# Mutating a nanobody against a Fusobacteriaceae nucleotidyltransferase domain-containing protein

The target is a nucleotidyltransferase domain-containing protein from Fusobacteriaceae, or possibly one domain of it: MFGLEKRSEEELRAILILHGVEKAVIFGSRGSKKYKKTSDIDIAVFGDFTSTEINLMRWDIEESRIIYFVDLVHFEKVTDEEFKKSILEGKEFKIY

The binder starts as this nanobody, numbered sequentially rather than by an antibody scheme: EVQLVESGGGLVQAGGSLRLSCVASGITISGDVLAWYRQPPGNERDWVATIYRDKSTSADSVKGRFTVSRDNAKNTLYLQMNSLEPEDTATYYCWDSWNDIWGQGTLVTVSS

Modelled complex:
Amino acid sequence: MFGLEKRSEEELRAILILHGVEKAVIFGSRGSKKYKKTSDIDIAVFGDFTSTEINLMRWDIEESRIIYFVDLVHFEKVTDEEFKKSILEGKEFKIY
Amino acid sequence: EVQLVESGGGLVQAGGSLRLSCVASGITISGDVLAWYRQPPGNERDWVATIYRDKSTSADSVKGRFTVSRDNAKNTLYLQMNSLEPEDTATYYCWDSWNDIWGQGTLVTVSS
């Protein structure tokens, strides 16, 4: 999301770096499952990660001081083609 | 009052080394995400390196030459800078993510 509070953006970036993420995309959830949007940030991470590694990222984000509700998605586990398209149309979240 | 104070900057010849220190007062930094940034003259502030717990990473431009570390007993963040190049000339800042506090910076000038 553009206009993120700088401290939260930098903390999110650091958490992803420390978990070995090299590519991430911020996307809007409105292009996929349309039941509800309950998060402030929707972010997809790309790469060969286990479910445990993804859950550890979620845990660190939840225990952080990031002020937004973050929905973290593992792109390689997404099966819905429309959802994949919405992620791929998102904005690159520069990891460094 | 919470402060971060950088030191160790100076003038060095290309190929040389410097060690920067960032001492925190008024807070304990041991659990925080800490980073070094640099601002070259007339340019924007660029990320250099990040450390959290026992993991760290650095920008591609400095990878293999710069090492970030922390001494929790001294409440201090370090940046070891080796094989310095003129392009490394900048004001170097430390940053604590938890407190969102920056130091005032320390100038590093690398001469040809």
């Amino acid at each position: 999301m553009f206009g993120l509070e700088k401290r939260s953006e930098e903390e999110l970036r650091a958490i992803l770096i420390l978990h070995g993420v090299e590519k991430a995309v911020i996307f809007g959830s409105r292009g996929s499952k349309k039941y509800k949007k309950t998060s402030d940030i929707d972010i997809a991470v790309f790469g060969d990660f286990t479910s445990t590694e993804i859950n550890l990222m979620r845990w660190d984000i939840e225990e952080s001081r990031i002020i937004y509700f973050v929905d973290l998605v593992h792109f390689e586990k997404v099966t819905d083609e429309e959802f994949k398209k919405s992620i791929l149309e998102g904005k690159e979240f520069k990891i460094y | 009052e919470v402060q971060l104070v950088e030191s160790g900057g100076g003038l060095v010849q290309a190929g040389g080394s410097l060690r920067l220190s960032c001492v925190a007062s008024g807070i304990t930094i041991s659990g925080d995400v800490l980073a070094w940034y640099r601002q070259p003259p007339g340019n924007e502030r660029d990320w250099v390196a990040t450390i959290y717990r026992d993991k760290s990473t650095s920008a591609d431009s400095v990878k293999g030459r710069f090492t970030v570390s922390r001494d929790n007993a001294k409440n201090t963040l370090y940046l070891q800078m080796n094989s310095l190049e003129p392009e490394d000339t900048a004001t170097y800042y430390c940053w604590d993510s938890w407190n969102d506090i920056w130091g005032q910076g320390t100038l590093v000038t690398v001469s040809s």

All structures and outcomes here come from computation, not from experiment.

## Design 1: D100Y

What happens when tyrosine replaces Asp100 in the binder's CDR3?

The mutation is predicted to be tolerated. Asp100 has no consistent partner, while Tyr100 rests against target Lys6 and Arg7 without evident benefit. The starting nanobody remains the template, the best design so far and the basis for the next.

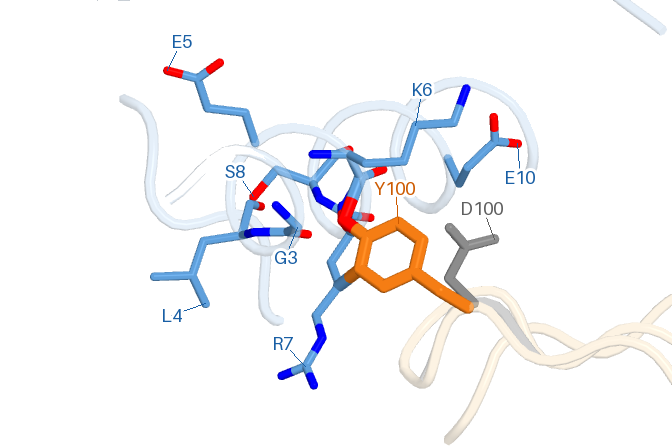
D100Y near target Lys6 and Arg7, with the old side chain (gray) overlaid on the new pose, the new side chain in orange and target residues in blue. In every panel, a dashed line is a polar contact in that particular model; a bond that most other predictions lack is treated as absent in the text.

## Design 2: R53P, K55T and T57S

How do proline, threonine and serine fare together in CDR2?

They bring a predicted loss. In the template, binder Arg53 grazes target Asp60, while Lys55 and Thr57 meet target Leu18 and Ile17, respectively. The variant cannot be placed reliably. Shorter side chains may surrender hydrophobic contact, or proline may distort the loop.

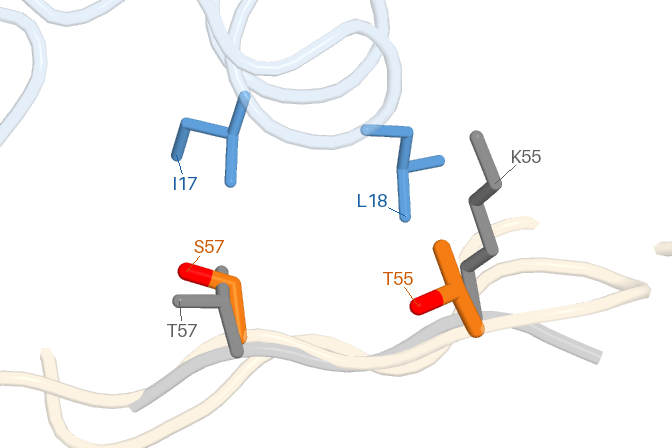
T57S and K55T overlaid on the earlier pose, beside target Ile17 and Leu18.

## Design 3: W98G

What follows from removing the side chain of binder Trp98?

This design is predicted to bind better and becomes the template. Gly98 gives up tryptophan's contact with target Arg65 but keeps the backbone hydrogen bond to target Arg7. The position may value a small, flexible residue over added surface.

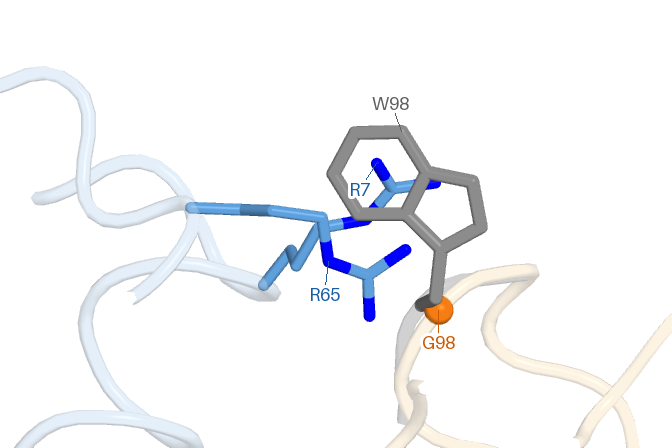
W98G near target Arg7 and Arg65, with the old binder overlaid on the new pose.

## Design 4: Y52F

How does binder position 52 respond to losing its hydroxyl?

Y52F is predicted to impair binding. Tyr52 hydrogen-bonds to target Glu11 and lies against target Ala14, Ile15 and Leu18. Phenylalanine cannot form that bond, a plausible cause, though the variant has no dependable pose to confirm it.

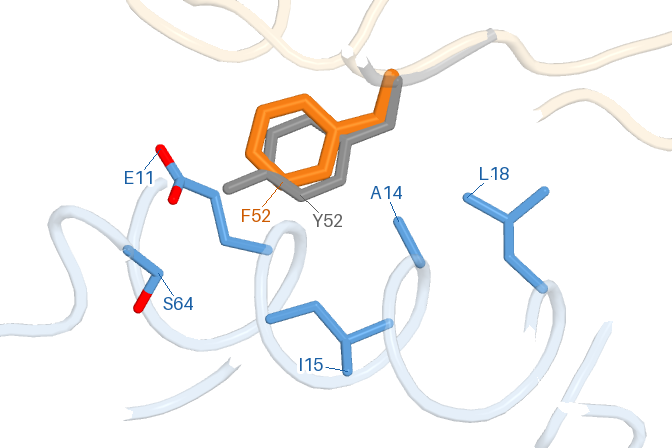
Y52F overlaid on the earlier pose, among target Glu11, Ala14, Ile15 and Leu18.

## Design 5: Y52F, K55R and T57A

What if Y52F comes with arginine at 55 and alanine at 57?

The combination is a predicted gain, and all three mutations enter the template. The binder's ring at 52 leaves target Glu11, Ala14 and Ile15 for Asp60, Glu63 and Ser64, keeping Leu18. Binder Arg55 and Ala57 also stay on target Leu18, and Arg55 adds a salt bridge to target Asp60. Elsewhere, binder Val33 reaches target Ile15, and binder Trp95 reaches target Ala14.

Since Y52F alone is a predicted loss, its effect appears to depend on its neighbors, although their contributions cannot be separated.

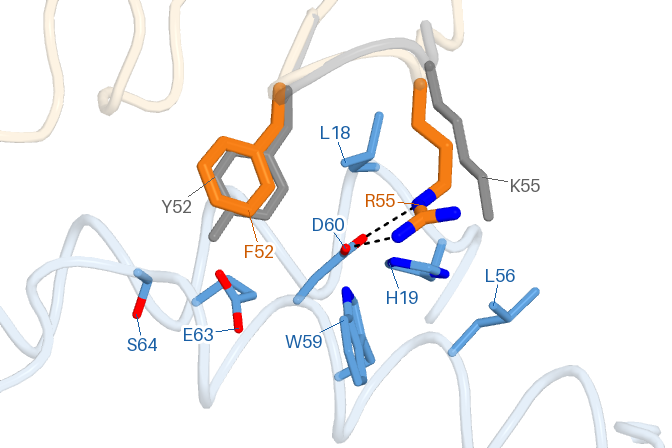
Y52F and K55R near target Leu18, Asp60, Glu63 and Ser64, with the old binder overlaid on the new pose.

## Design 6: V33I

Does an extra carbon at CDR1 position 33 matter?

It is predicted to make little difference, so the template stands. Binder Ile33 touches target Glu11 and Ile15 just as valine does. New hydrogen bonds to that glutamate, from binder Ser97 and the Gly98 backbone, bring no clear advantage.

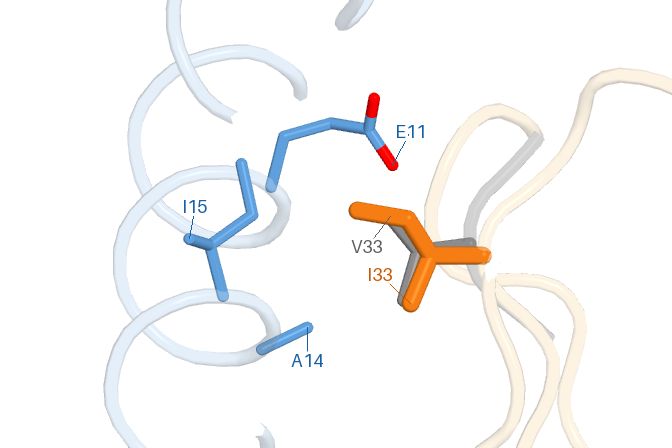
V33I beside target Glu11, Ala14 and Ile15.

## Design 7: F52N

What does a small amide do in place of binder Phe52?

It is predicted to be severely damaging. Phe52 spans target Leu18, Asp60, Glu63 and Ser64, a surface that asparagine is probably too small and polar to cover. No trustworthy pose emerges.

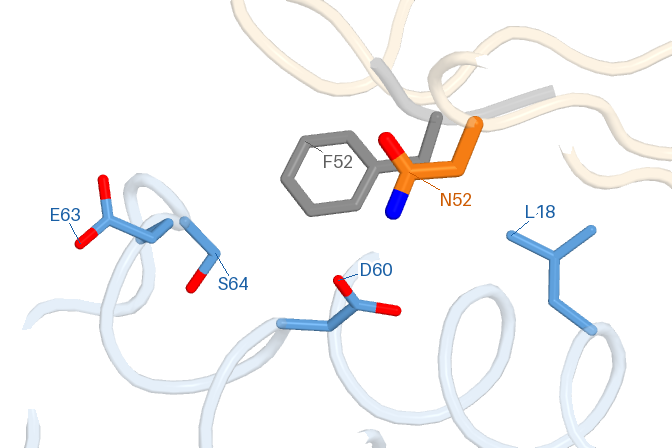
F52N with target Leu18, Asp60, Glu63 and Ser64.

## Design 8: G98A

How does binder position 98 take a methyl group?

The design is predicted to bind worse. Gly98 only brushes target Arg7, Glu11 and Arg65, whereas Ala98 leans on that last arginine, as tryptophan does. This suggests that glycine's compactness or backbone freedom outweighs the contact.

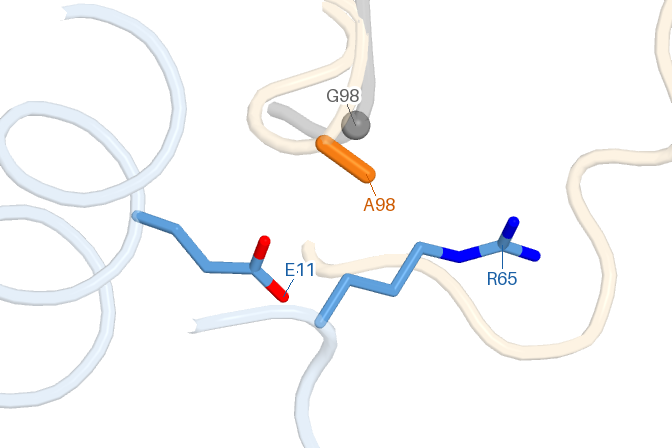
G98A beside target Glu11 and Arg65.

## Design 9: F52Y, A57T and G98W

What happens when these binder positions revert to their starting residues?

A large predicted loss follows, with no reliable placement. The mutations disturb binder Phe52 and Ala57, both on target Leu18, and restore bulk at 98. Only K55R remains of the earlier changes, so it appears unable to sustain the predicted gains alone.

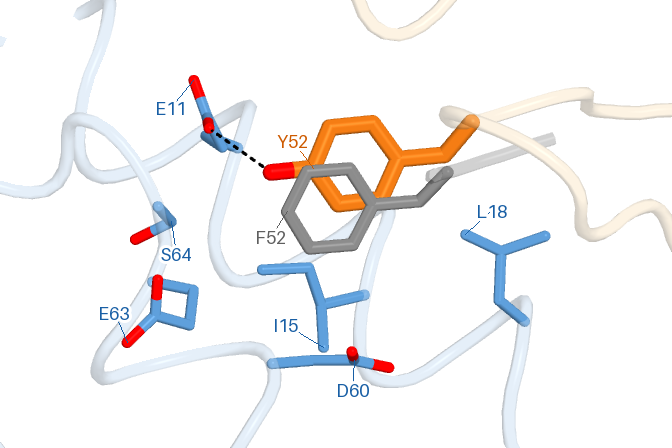
F52Y among target Glu11, Leu18, Asp60 and Glu63.

## Design 10: F52V and R53H

How do valine and histidine compare with binder Phe52 and Arg53?

The pair is predicted to impair binding greatly, and the pose is uncertain. Valine lacks the ring's broad face, and histidine may not reach the backbone of target Glu63, where Arg53 makes a hydrogen bond. Either could be responsible.

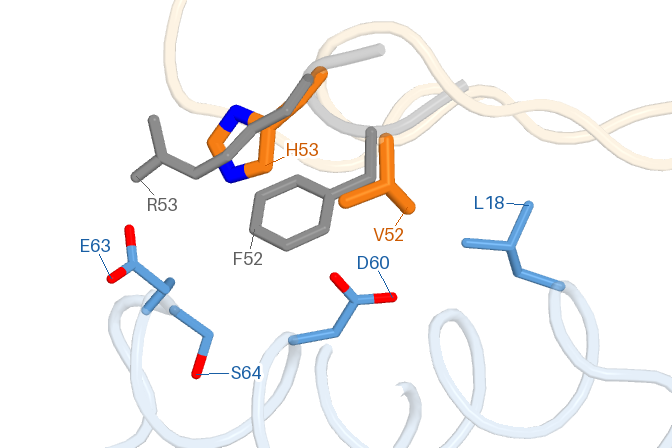
F52V and R53H near target Leu18, Asp60, Glu63 and Ser64.

## Design 11: V33I and S97I

What comes of placing isoleucine at both 33 and 97?

This is predicted to be advantageous, and both mutations join the template. Binder Ile97 touches target Glu10 and Glu11, where serine touches only Glu11, and binder Ile33 keeps valine's partners. The binder's Gly98 backbone gains a hydrogen bond to target Glu11, while its Trp95 leaves target Ala14.

Because V33I alone changes little, S97I is the likelier contributor. Glutamate has a nonpolar stem beneath its charged tip, which isoleucine can cover.

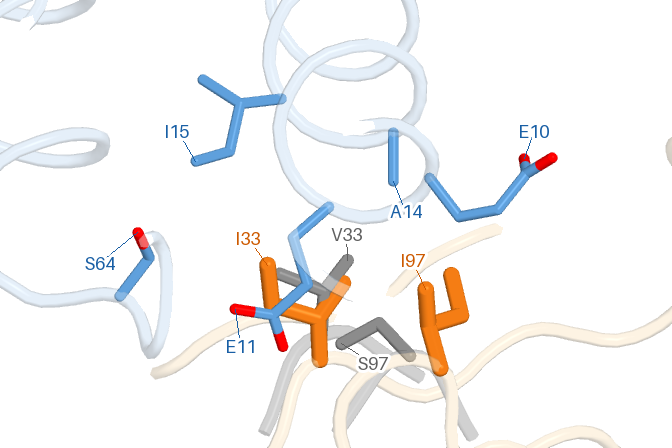
V33I and S97I beside target Glu10, Glu11, Ala14 and Ile15.

## Design 12: R53S

What is the effect of shortening binder Arg53 to serine?

The change is predicted to be tolerated, though the template keeps arginine. The salt bridge to target Glu63 disappears, and serine finds no lasting partner. Exposed salt bridges often add little because water competes for both charges, which may apply here.

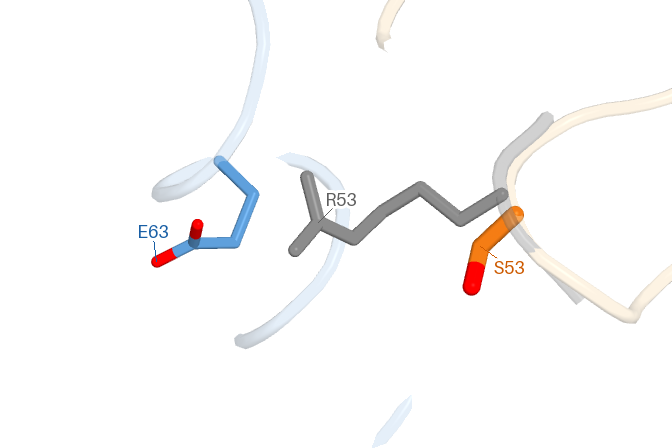
R53S next to target Glu63.

## Design 13: G98N

How does a polar side chain fare at binder position 98?

It produces a predicted loss. Like glycine, Asn98 hydrogen-bonds to target Glu11, and it also touches target Arg65. Binder Ile97 gains target Ala14, but binder Trp95 loses target Glu10, hinting that a side chain here reseats CDR3.

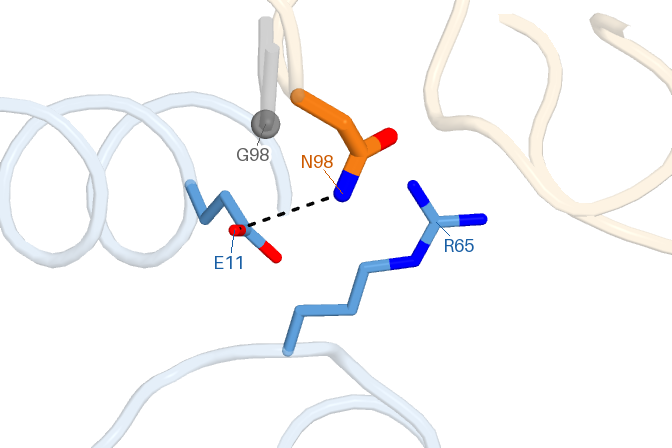
G98N beside target Glu11 and Arg65.

## Design 14: I33H, R53Y and R55S

What if binder Ile33 becomes histidine while Arg53 and Arg55 become tyrosine and serine?

The design is predicted to bind far worse. The nanobody shifts, bringing its His33 to the backbone of target Leu88 and Gly90, its Tyr53 to target Lys23 and Glu92, and its Ser55 to target Phe46 and Phe75. Salt bridges to target Asp60, Glu63 and Arg65 vanish. Losing positive charge and hydrophobic contact together may undermine the original site, but no single mutation can be blamed.

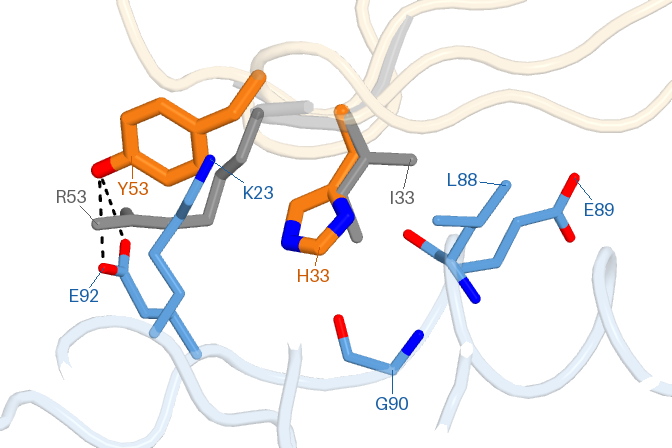
I33H and R53Y near target Lys23, Leu88, Gly90 and Glu92, with the old binder overlaid on the new pose.

## Design 15: T50F

What does an aromatic ring do at CDR2 position 50?

T50F is predicted to improve binding and is carried into the template. Binder Thr50 touches only target Leu18, whereas Phe50 also reaches target Ala14, Ile17 and Tyr96, probably burying more of this hydrophobic patch.

Its neighbors adjust. Binder Tyr37 hydrogen-bonds to target Glu10, binder Arg53 takes over Arg55's salt bridge to target Asp60, and binder Phe52 lets go of target Leu18 and Glu63.

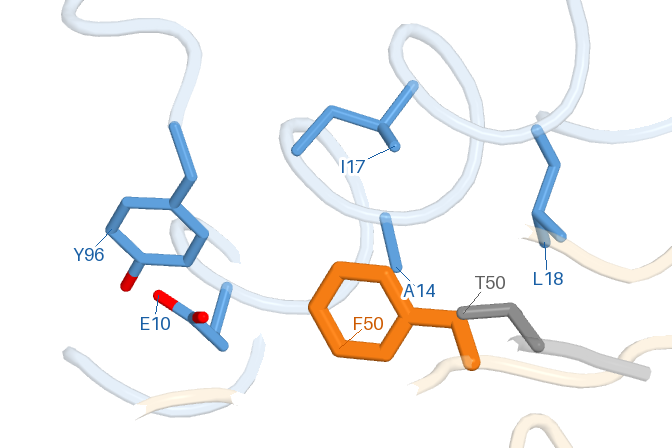
T50F among target Ala14, Ile17, Leu18 and Tyr96.

## Design 16: D100L

How does leucine compare with binder Asp100?

It causes a large predicted loss. Leu100 keeps aspartate's contact with target Arg7 and adds Lys6, but offers these basic residues no opposite charge. Binder Tyr37 and Phe50 lose target Glu10 and Tyr96, respectively, while other contacts form. Since uncharged tyrosine is tolerated in the starting nanobody, charge alone is an incomplete explanation.

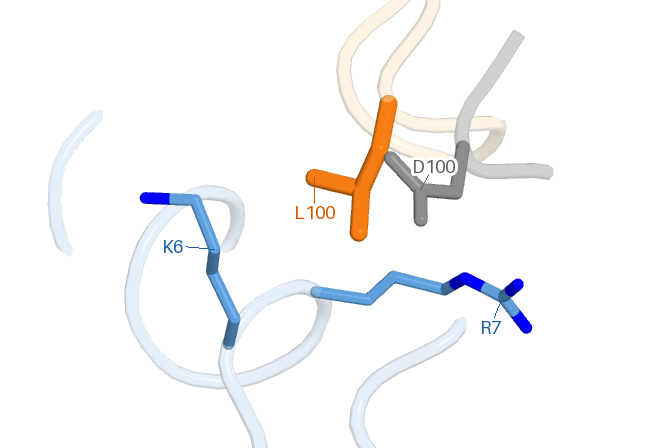
D100L beside target Lys6 and Arg7.

## Design 17: R55K

Does it matter which basic residue occupies binder position 55?

Predicted binding is essentially unchanged, and the template retains arginine. Lys55 lies along target Leu18 and His19 as Arg55 does, and adds a salt bridge to target Asp60. Either long side chain seems to serve.

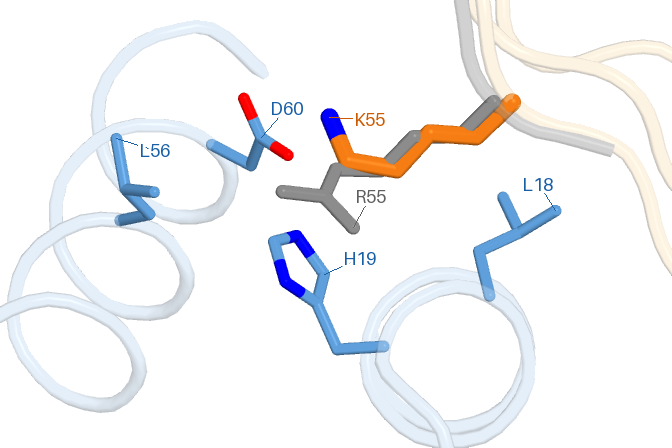
R55K near target Leu18, His19 and Asp60.

## Design 18: I97S

What happens when binder position 97 returns to serine?

The reversion is predicted to be highly damaging. Ile97 covers target Arg7, Glu10 and Glu11, while Ser97 reaches only Glu11, albeit with a hydrogen bond. Binder Gly98 loses its backbone bond to that glutamate, and binder Asp100 sits near the like charge of target Glu5. This single change supports crediting Ile97 in design 11.

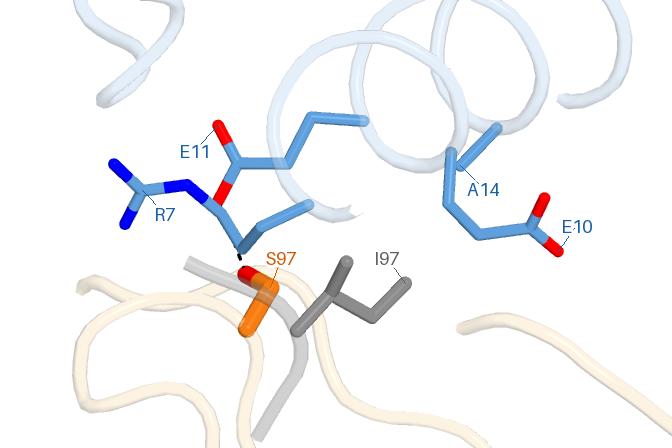
I97S beside target Arg7, Glu10 and Glu11.

## Design 19: I97H

How does histidine fare in place of binder Ile97?

It is predicted to bind much worse. With no credible pose the cause is uncertain, but a flat, polar ring may fit poorly where isoleucine meets target Arg7, Glu10 and Glu11.

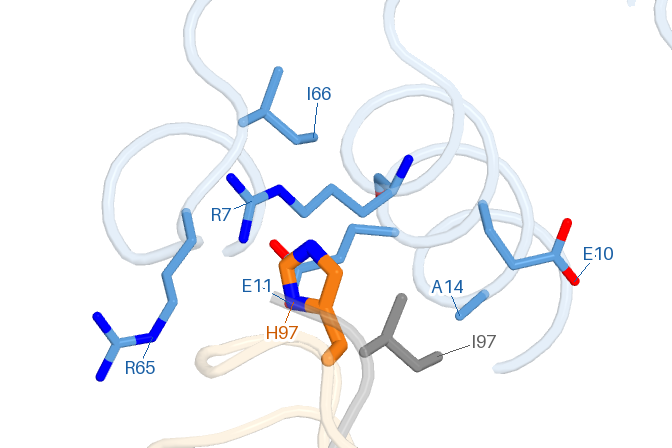
I97H overlaid on the earlier pose, near target Arg7, Glu10 and Glu11.

## What the target wants from a binder

The best is design 15, which carries V33I, T50F, Y52F, K55R, T57A, S97I and W98G. It has a confidently modelled interface and is predicted to bind far better than the starting nanobody.

Its sequence is: EVQLVESGGGLVQAGGSLRLSCVASGITISGDILAWYRQPPGNERDWVAFIFRDRSASADSVKGRFTVSRDNAKNTLYLQMNSLEPEDTATYYCWDIGNDIWGQGTLVTVSS

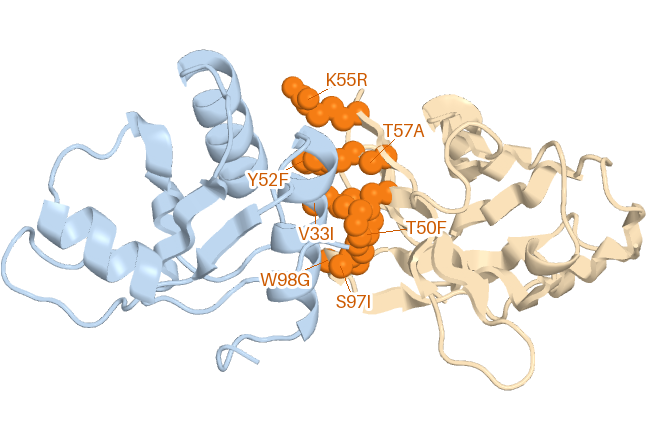
The final complex, with the target pale blue, the binder pale orange and side chains that differ from the start as orange spheres.

The predictions favor hydrophobic cover along the target's helical face from Arg7 to Leu18. The clearest preferences in the binder are phenylalanine at 50, over target Ala14, Ile17, Leu18 and nearby Tyr96, and isoleucine at 97, against target Arg7, Glu10 and Glu11. Glycine is favored at binder position 98, where the backbone does the hydrogen bonding.

Elsewhere in the binder, position 52 appears to need an aromatic ring, with phenylalanine favored only when introduced alongside K55R and T57A. Position 33 accepts valine or isoleucine, 55 accepts arginine or lysine, and 53 tolerates serine. Binder Asp32, Tyr37, Trp47 and Trp95 also meet the target, but their importance is untested.

The predictions argue against small residues at binder position 52, serine or histidine at 97, side chains at 98, leucine at 100, and replacing Ile33 and both CDR2 arginines at once. An added contact is not always a predicted gain, so each mutation is best judged together with its neighbors.